# Nanobody design against Mycolicibacterium smegmatis MSMEG_3845

## The starting design

The starting design is a 121-residue nanobody that meets its target, the UPF0235 protein MSMEG_3845, mainly through CDR3.

Target sequence: MSETVVVRVKPGSRKGPLVETADDGTLTIYVQERAVDGKANAAVTKLLAAHLGVPPSRVELASGATARLKRFRIS

Starting nanobody: QVQLQESGGGLVQAGGSLRLSCAASGRFTSIKTMGWYRQAPGKERELVATITSGGRTDYADSVRGRFTIARDNAKNTVYLQMNSLNPEDTAVYYCNANLVNAEYGALMEYWGQGTQVTVSS

In silico complex, binder last:
Amino acid sequence: MSETVVVRVKPGSRKGPLVETADDGTLTIYVQERAVDGKANAAVTKLLAAHLGVPPSRVELASGATARLKRFRIS
Amino acid sequence: QVQLQESGGGLVQAGGSLRLSCAASGRFTSIKTMGWYRQAPGKERELVATITSGGRTDYADSVRGRFTIARDNAKNTVYLQMNSLNPEDTAVYYCNANLVNAEYGALMEYWGQGTQVTVSS
Repeated sequence: MSETVVVRVKPGSRKGPLVETADDGTLTIYVQERAVDGKANAAVTKLLAAHLGVPPSRVELASGATARLKRFRIS
Repeated sequence: QVQLQESGGGLVQAGGSLRLSCAASGRFTSIKTMGWYRQAPGKERELVATITSGGRTDYADSVRGRFTIARDNAKNTVYLQMNSLNPEDTAVYYCNANLVNAEYGALMEYWGQGTQVTVSS
């Protein structure tokens, strides 16, 4: 019953903070934070929550911590 | 809320056939992909078959030639025709869909609750 969003993450990007939505609905999230454990993922989580209109506490990285495609669960 | 509801599972003898259905309901604008995964006791969930909105299909090697995935875009429903079933096909079968949730405006992945398929020897 949980909802999952698949997000392409671009850490260390001057474009960030930015969320782009592709024609097929796929989200790409740009953050300036580099891919250091927890920092880029935390920034992505916050930006994703704001984009989806939900509290950050409902958004959790479910898989892909070190991958370019990450899955976030919305509880 | 978007939901996927499977049906069509059951008990069947080896060599038999079953047809699974999965209907998507809720507030979505488009469905990019639908598919079926399965999980036997003590094993990891594995891909069985997928189908895109354009009709491109993909199958696990273990089911190729025996299972057929089909999609009715008007009904937002995916089907899995399972022929020549054997005991190794026994598993909970899960519907999967990647679709654009209308509320979030984003591509989301959804899972059904699963339907049991049991193939007796």

Residues are numbered sequentially along each chain, not by an antibody scheme. All structures and effects on binding described here are computed predictions, not measurements.

In CDR3, Glu109 pairs backbone to backbone with the target's strand residue Thr4 and forms a salt bridge with Arg71. Met108 lies against target Glu3, Thr4 and Val5, while Tyr104 and Tyr110 hydrogen-bond to Glu3. Tyr104 also rests on the target's helix residue Leu52, Ala106 on Leu27, and Leu107 on Gly25, with which it shares a backbone hydrogen bond. From CDR1, Lys32 forms a salt bridge with the target's loop residue Asp24.

Each mutant makes one replacement in the baseline, the best design up to that point, and is compared with it.

## Ala106→Ser

This CDR3 mutant ranks worse than the baseline. Serine still touches target Leu27, as alanine does, so the cost may come from setting a polar hydroxyl against a hydrophobic side chain.

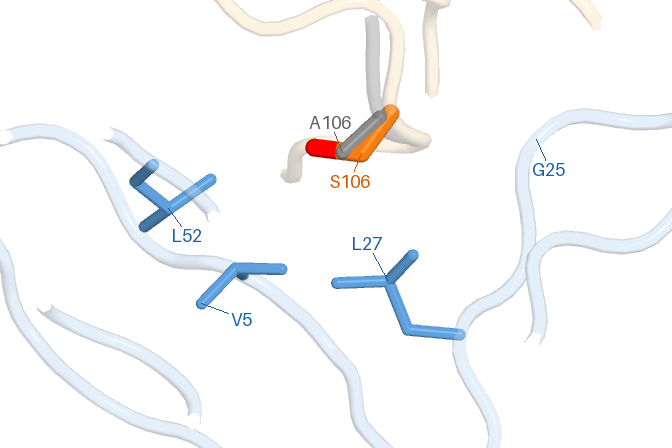
Ala106→Ser near target Val5, Gly25, Leu27 and Leu52, with the old side chain gray, the new one orange and target residues blue. The close-ups each come from a single predicted structure, whose polar contacts are dashed; the text goes by what most predictions agree on, which may be fewer bonds.

## Thr33→Glu

Glutamate at this CDR1 position leaves the ranking about the same. Neither side chain keeps a consistent contact with the target, so the added charge seems to have nothing to act on.

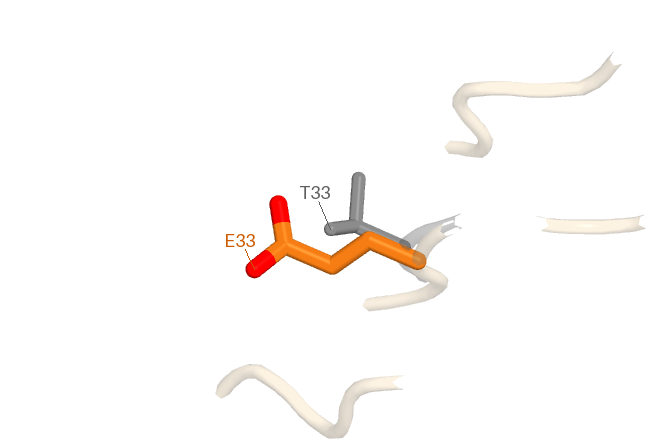
Thr33→Glu, with no target residue near enough to draw.

## Asn101→Phe

With phenylalanine here in CDR3, the design ranks far worse. Asparagine only grazes target Glu3, and the mutant yields no reliable pose from which to read contacts. A bulky ring may be hard to fit into this part of the loop.

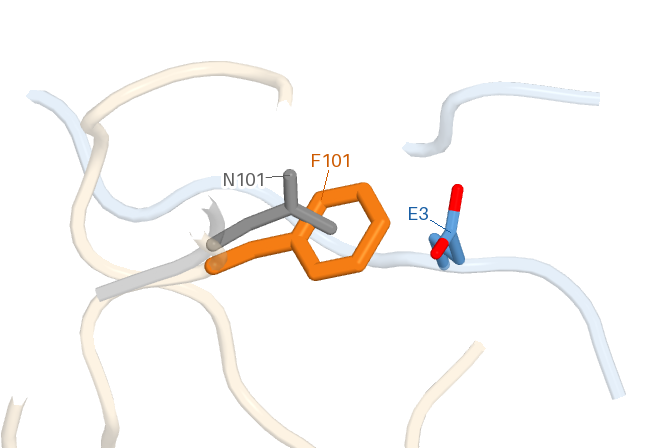
Asn101→Phe beside target Glu3.

## Tyr104→Phe

The ranking hardly moves with this CDR3 replacement. Removing the hydroxyl removes the hydrogen bond to target Glu3, but the ring stays against Leu52. That suggests the hydrophobic contact matters more than the bond.

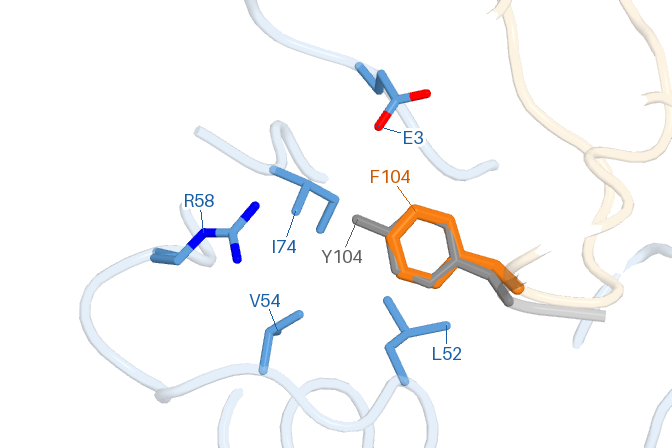
Tyr104→Phe among target Glu3, Leu52, Val54, Arg58 and Ile74.

## Ala106→Thr

The threonine mutant ranks worse. Contact with target Leu27 survives, as it does with serine. Both replacements add bulk and a hydroxyl, so this spot probably prefers a small nonpolar side chain, though size and polarity cannot be separated here.

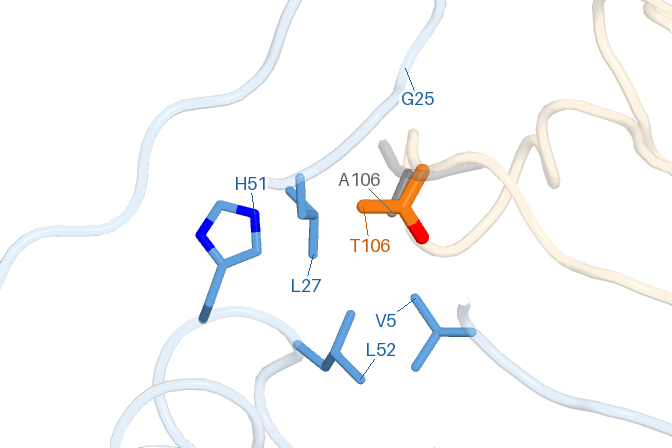
Ala106→Thr near target Val5, Gly25, Leu27, His51 and Leu52.

## Leu107→Ile

Isoleucine at this CDR3 position ranks far worse. Leucine lies against target Gly25 and hydrogen-bonds to it through the backbone, whereas the mutant cannot be placed with confidence. The two side chains are similar in size and hydrophobicity, which points to shape: isoleucine branches closer to the backbone.

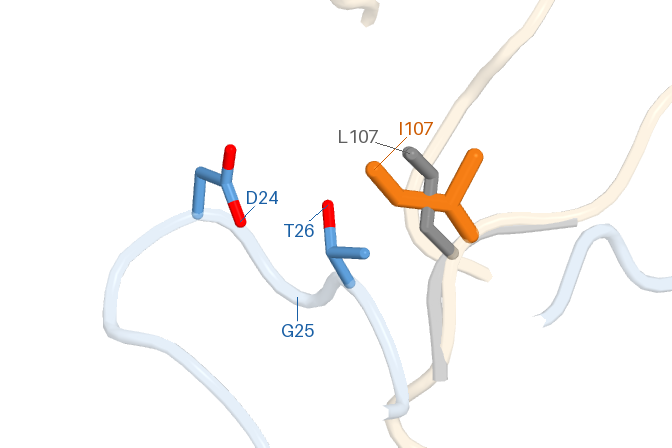
Leu107→Ile beside target Asp24, Gly25 and Thr26.

## Gly105→Lys

This CDR3 mutant ranks better and becomes the baseline. Glycine only brushes target Thr21, while Lys105 hydrogen-bonds through its backbone to the target's helix residue His51. The neighboring Tyr104 gains its own backbone bond to His51 and now packs against Glu3 and Ile74.

Lysine forms no salt bridge, so the benefit may come from replacing a flexible glycine and settling the loop against the helix.

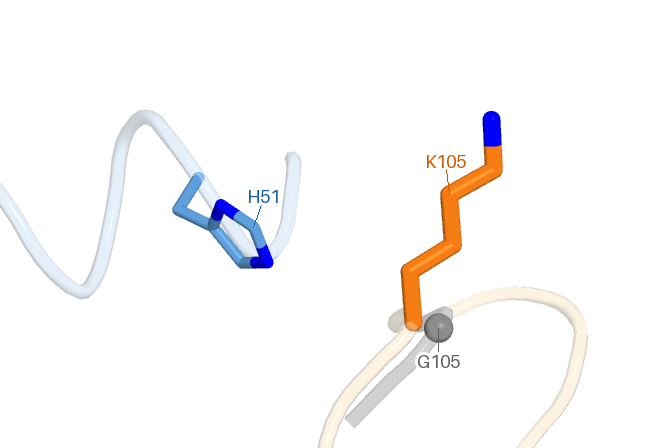
Gly105→Lys beside target His51.

## Asn98→Phe

Phenylalanine at this CDR3 position ranks better, and it is carried forward with Lys105. Asparagine has no lasting target contact, but the ring reaches the target's strand residue Val6. Elsewhere, the binder's Leu107 gains contact with Thr26 and its Met108 loses contact with Ile74. Covering an exposed valine with a nonpolar ring is a plausible source of the gain.

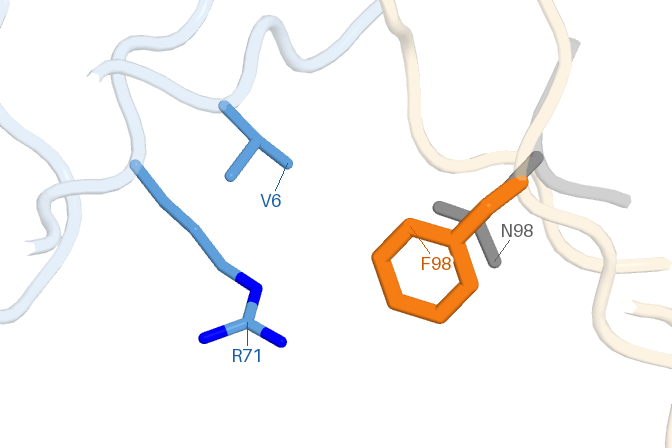
Asn98→Phe near target Val6 and Arg71.

## Lys32→Asn

This CDR1 mutant ranks about level with the baseline. Lysine lies against target Asp24 and forms a salt bridge with it, while the shorter, neutral asparagine hardly reaches it. The bridge appears to contribute little, as is common for charge pairs exposed to water.

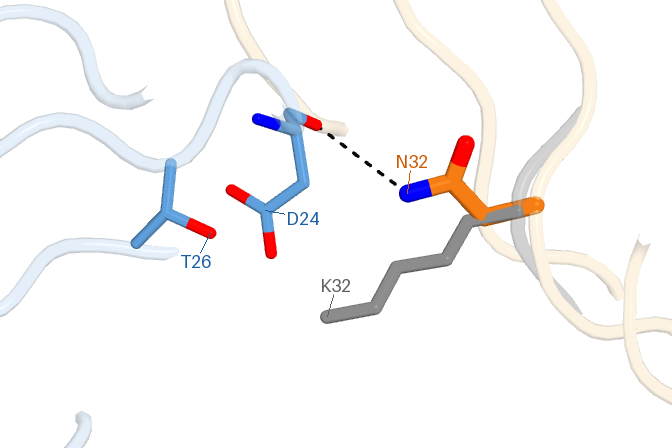
Lys32→Asn near target Asp24 and Thr26.

## Lys32→Leu

Leucine at the same position makes no clear difference to the ranking. It keeps contact with target Asp24 without the salt bridge, and the binder's Leu107 stops packing against Gly25. With polar and nonpolar replacements both tolerated, a positive charge looks optional here.

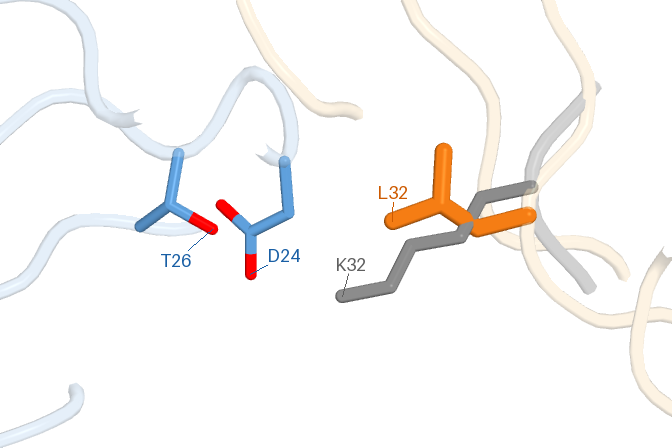
Lys32→Leu near target Asp24 and Thr26.

## Thr29→Ile

The ranking is essentially unchanged by this CDR1 replacement. Neither threonine nor isoleucine engages the target consistently, so the extra hydrophobic surface presumably finds no partner.

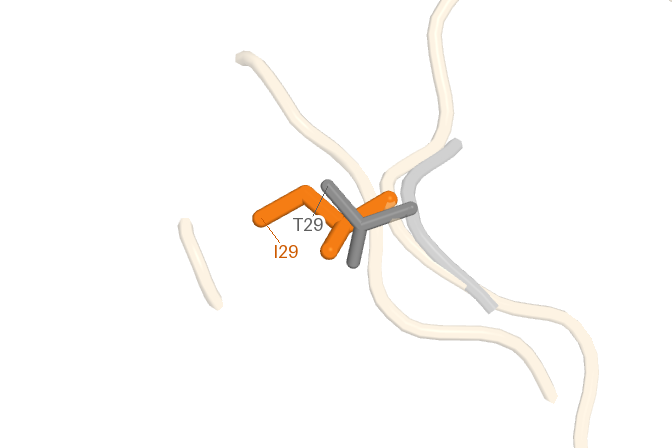
Thr29→Ile, with no target residue within drawing range.

## Val100→Ile

This CDR3 mutant ranks about the same as the baseline. Valine skims target Asp24 and Gly25, and the longer isoleucine settles against Gly25. Meanwhile the binder's Leu107 loses both its packing and its backbone bond with Gly25, so the gain and losses may cancel. Valine stays.

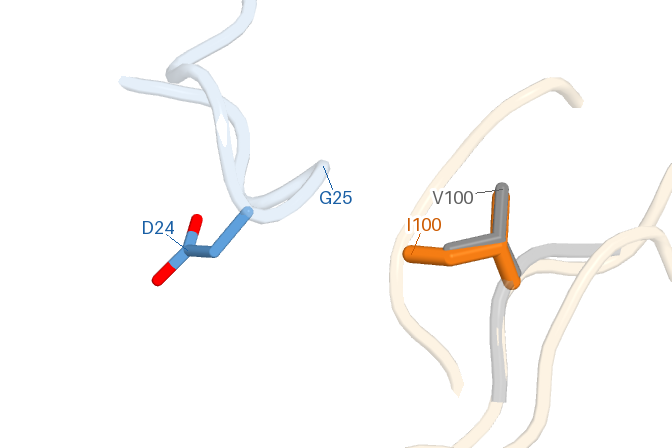
Val100→Ile beside target Asp24 and Gly25.

## Tyr104→Arg

Arginine in place of this tyrosine ranks worse. The hydrogen bond to target Glu3 becomes a salt bridge, the backbone bond to His51 and contacts with Leu52 and Ile74 remain, and the binder's Glu109 gains packing against Thr4.

However, the new positive charge sits close to target Arg58. Repulsion there, or a poorer match to the hydrophobic patch, could outweigh the bridge. Either would fit the tolerance for neutral, aromatic phenylalanine.

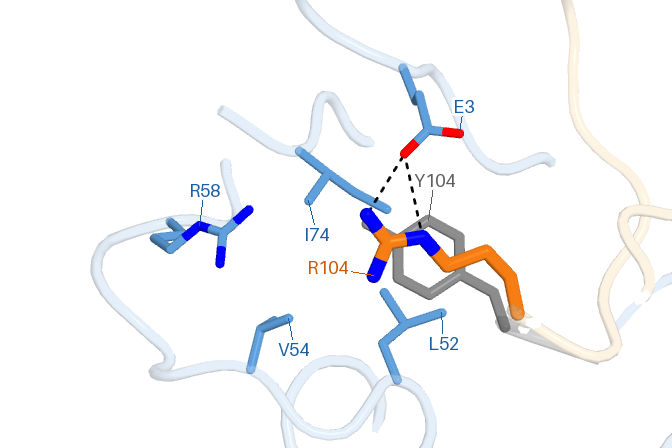
Tyr104→Arg among target Glu3, Leu52, Val54, Arg58 and Ile74.

## Asn101→Tyr

The design ranks far worse with tyrosine here. Like asparagine, it makes only glancing contact with target Glu3, but the binder's Lys105 loses its backbone bond to His51. Given the similar result with phenylalanine, Asn101 may support a loop shape that large rings disturb.

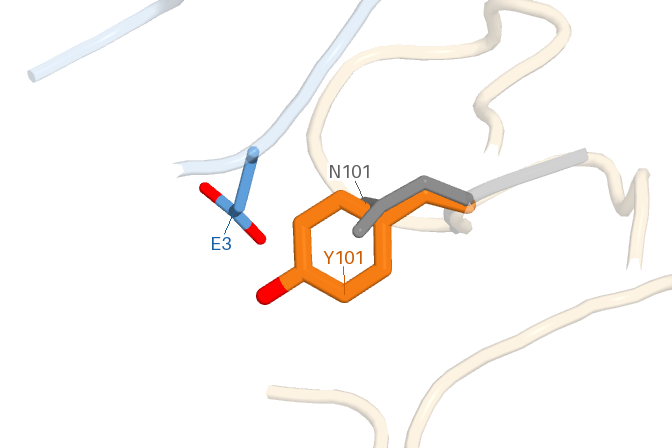
Asn101→Tyr beside target Glu3.

## Leu107→Thr

This mutant ranks worse than the baseline. Leucine here has backbone bonds with target Val6 and Gly25 and lies against Gly25 and Thr26. Threonine keeps those bonds but trades the packing for side-chain hydrogen bonds to the backbone of Gly25 and Thr26. The binder's Lys32 also gains a hydrogen bond to Thr26. The added polar contacts apparently do not make up for leucine's fit.

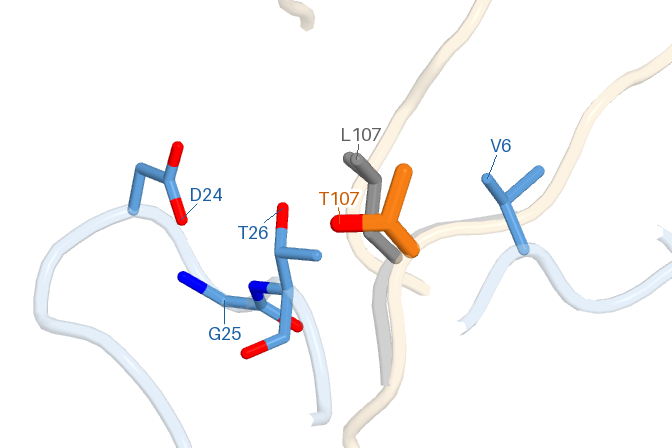
Leu107→Thr near target Val6, Asp24, Gly25 and Thr26.

## Leu107→Ser

Serine at this position ranks far worse. It retains the backbone bond and packing with target Gly25 but loses the bond with Val6 and the contact with Thr26. The binder's Phe98 also comes off Val6. Taken with isoleucine and threonine, this suggests that leucine's particular length and branching help hold CDR3 in place.

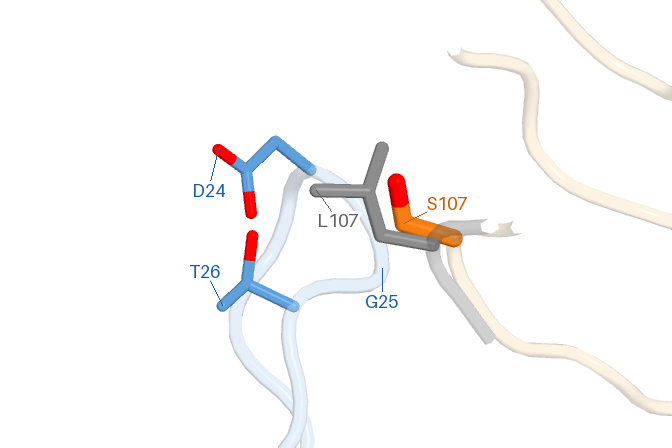
Leu107→Ser beside target Asp24, Gly25 and Thr26.

## The final design

The best design carries Gly105→Lys and Asn98→Phe. It ranks far better than the start, and its predicted interface is moderately confident.

Final nanobody: QVQLQESGGGLVQAGGSLRLSCAASGRFTSIKTMGWYRQAPGKERELVATITSGGRTDYADSVRGRFTIARDNAKNTVYLQMNSLNPEDTAVYYCNAFLVNAEYKALMEYWGQGTQVTVSS

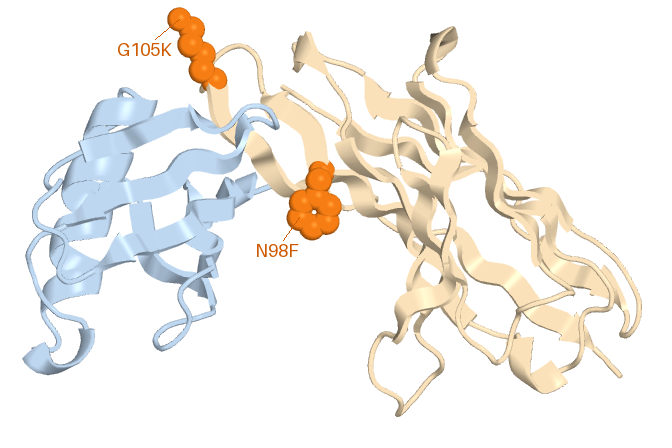
The final complex, with the target pale blue, the binder pale orange and the side chains that differ from the start as orange spheres.

## What this target wants from a binder

The predictions favor a CDR3 that pairs its backbone with the target's strands at Thr4, Val6 and Gly25 and reaches the helix at His51. On the binder, they favor phenylalanine at 98 to cover Val6, a neutral aromatic ring at 104 against Leu52, alanine at 106 against Leu27, and leucine specifically at 107. Lysine is preferred to glycine at 105, possibly for its effect on the backbone. The binder's Met108, Glu109 and Tyr110 also carry the modelled interface, at target residues 3 to 5 and Arg71, but no mutant tests them.

The predictions disfavor aromatic rings at binder position 101, serine or threonine at 106, isoleucine, threonine or serine at 107, and arginine at 104 near the target's Arg58. The replacements tried at 29, 32, 33 and 100 make little difference. Across these mutants, well-fitted nonpolar side chains and backbone contacts appear to count for more than extra salt bridges or side-chain hydrogen bonds.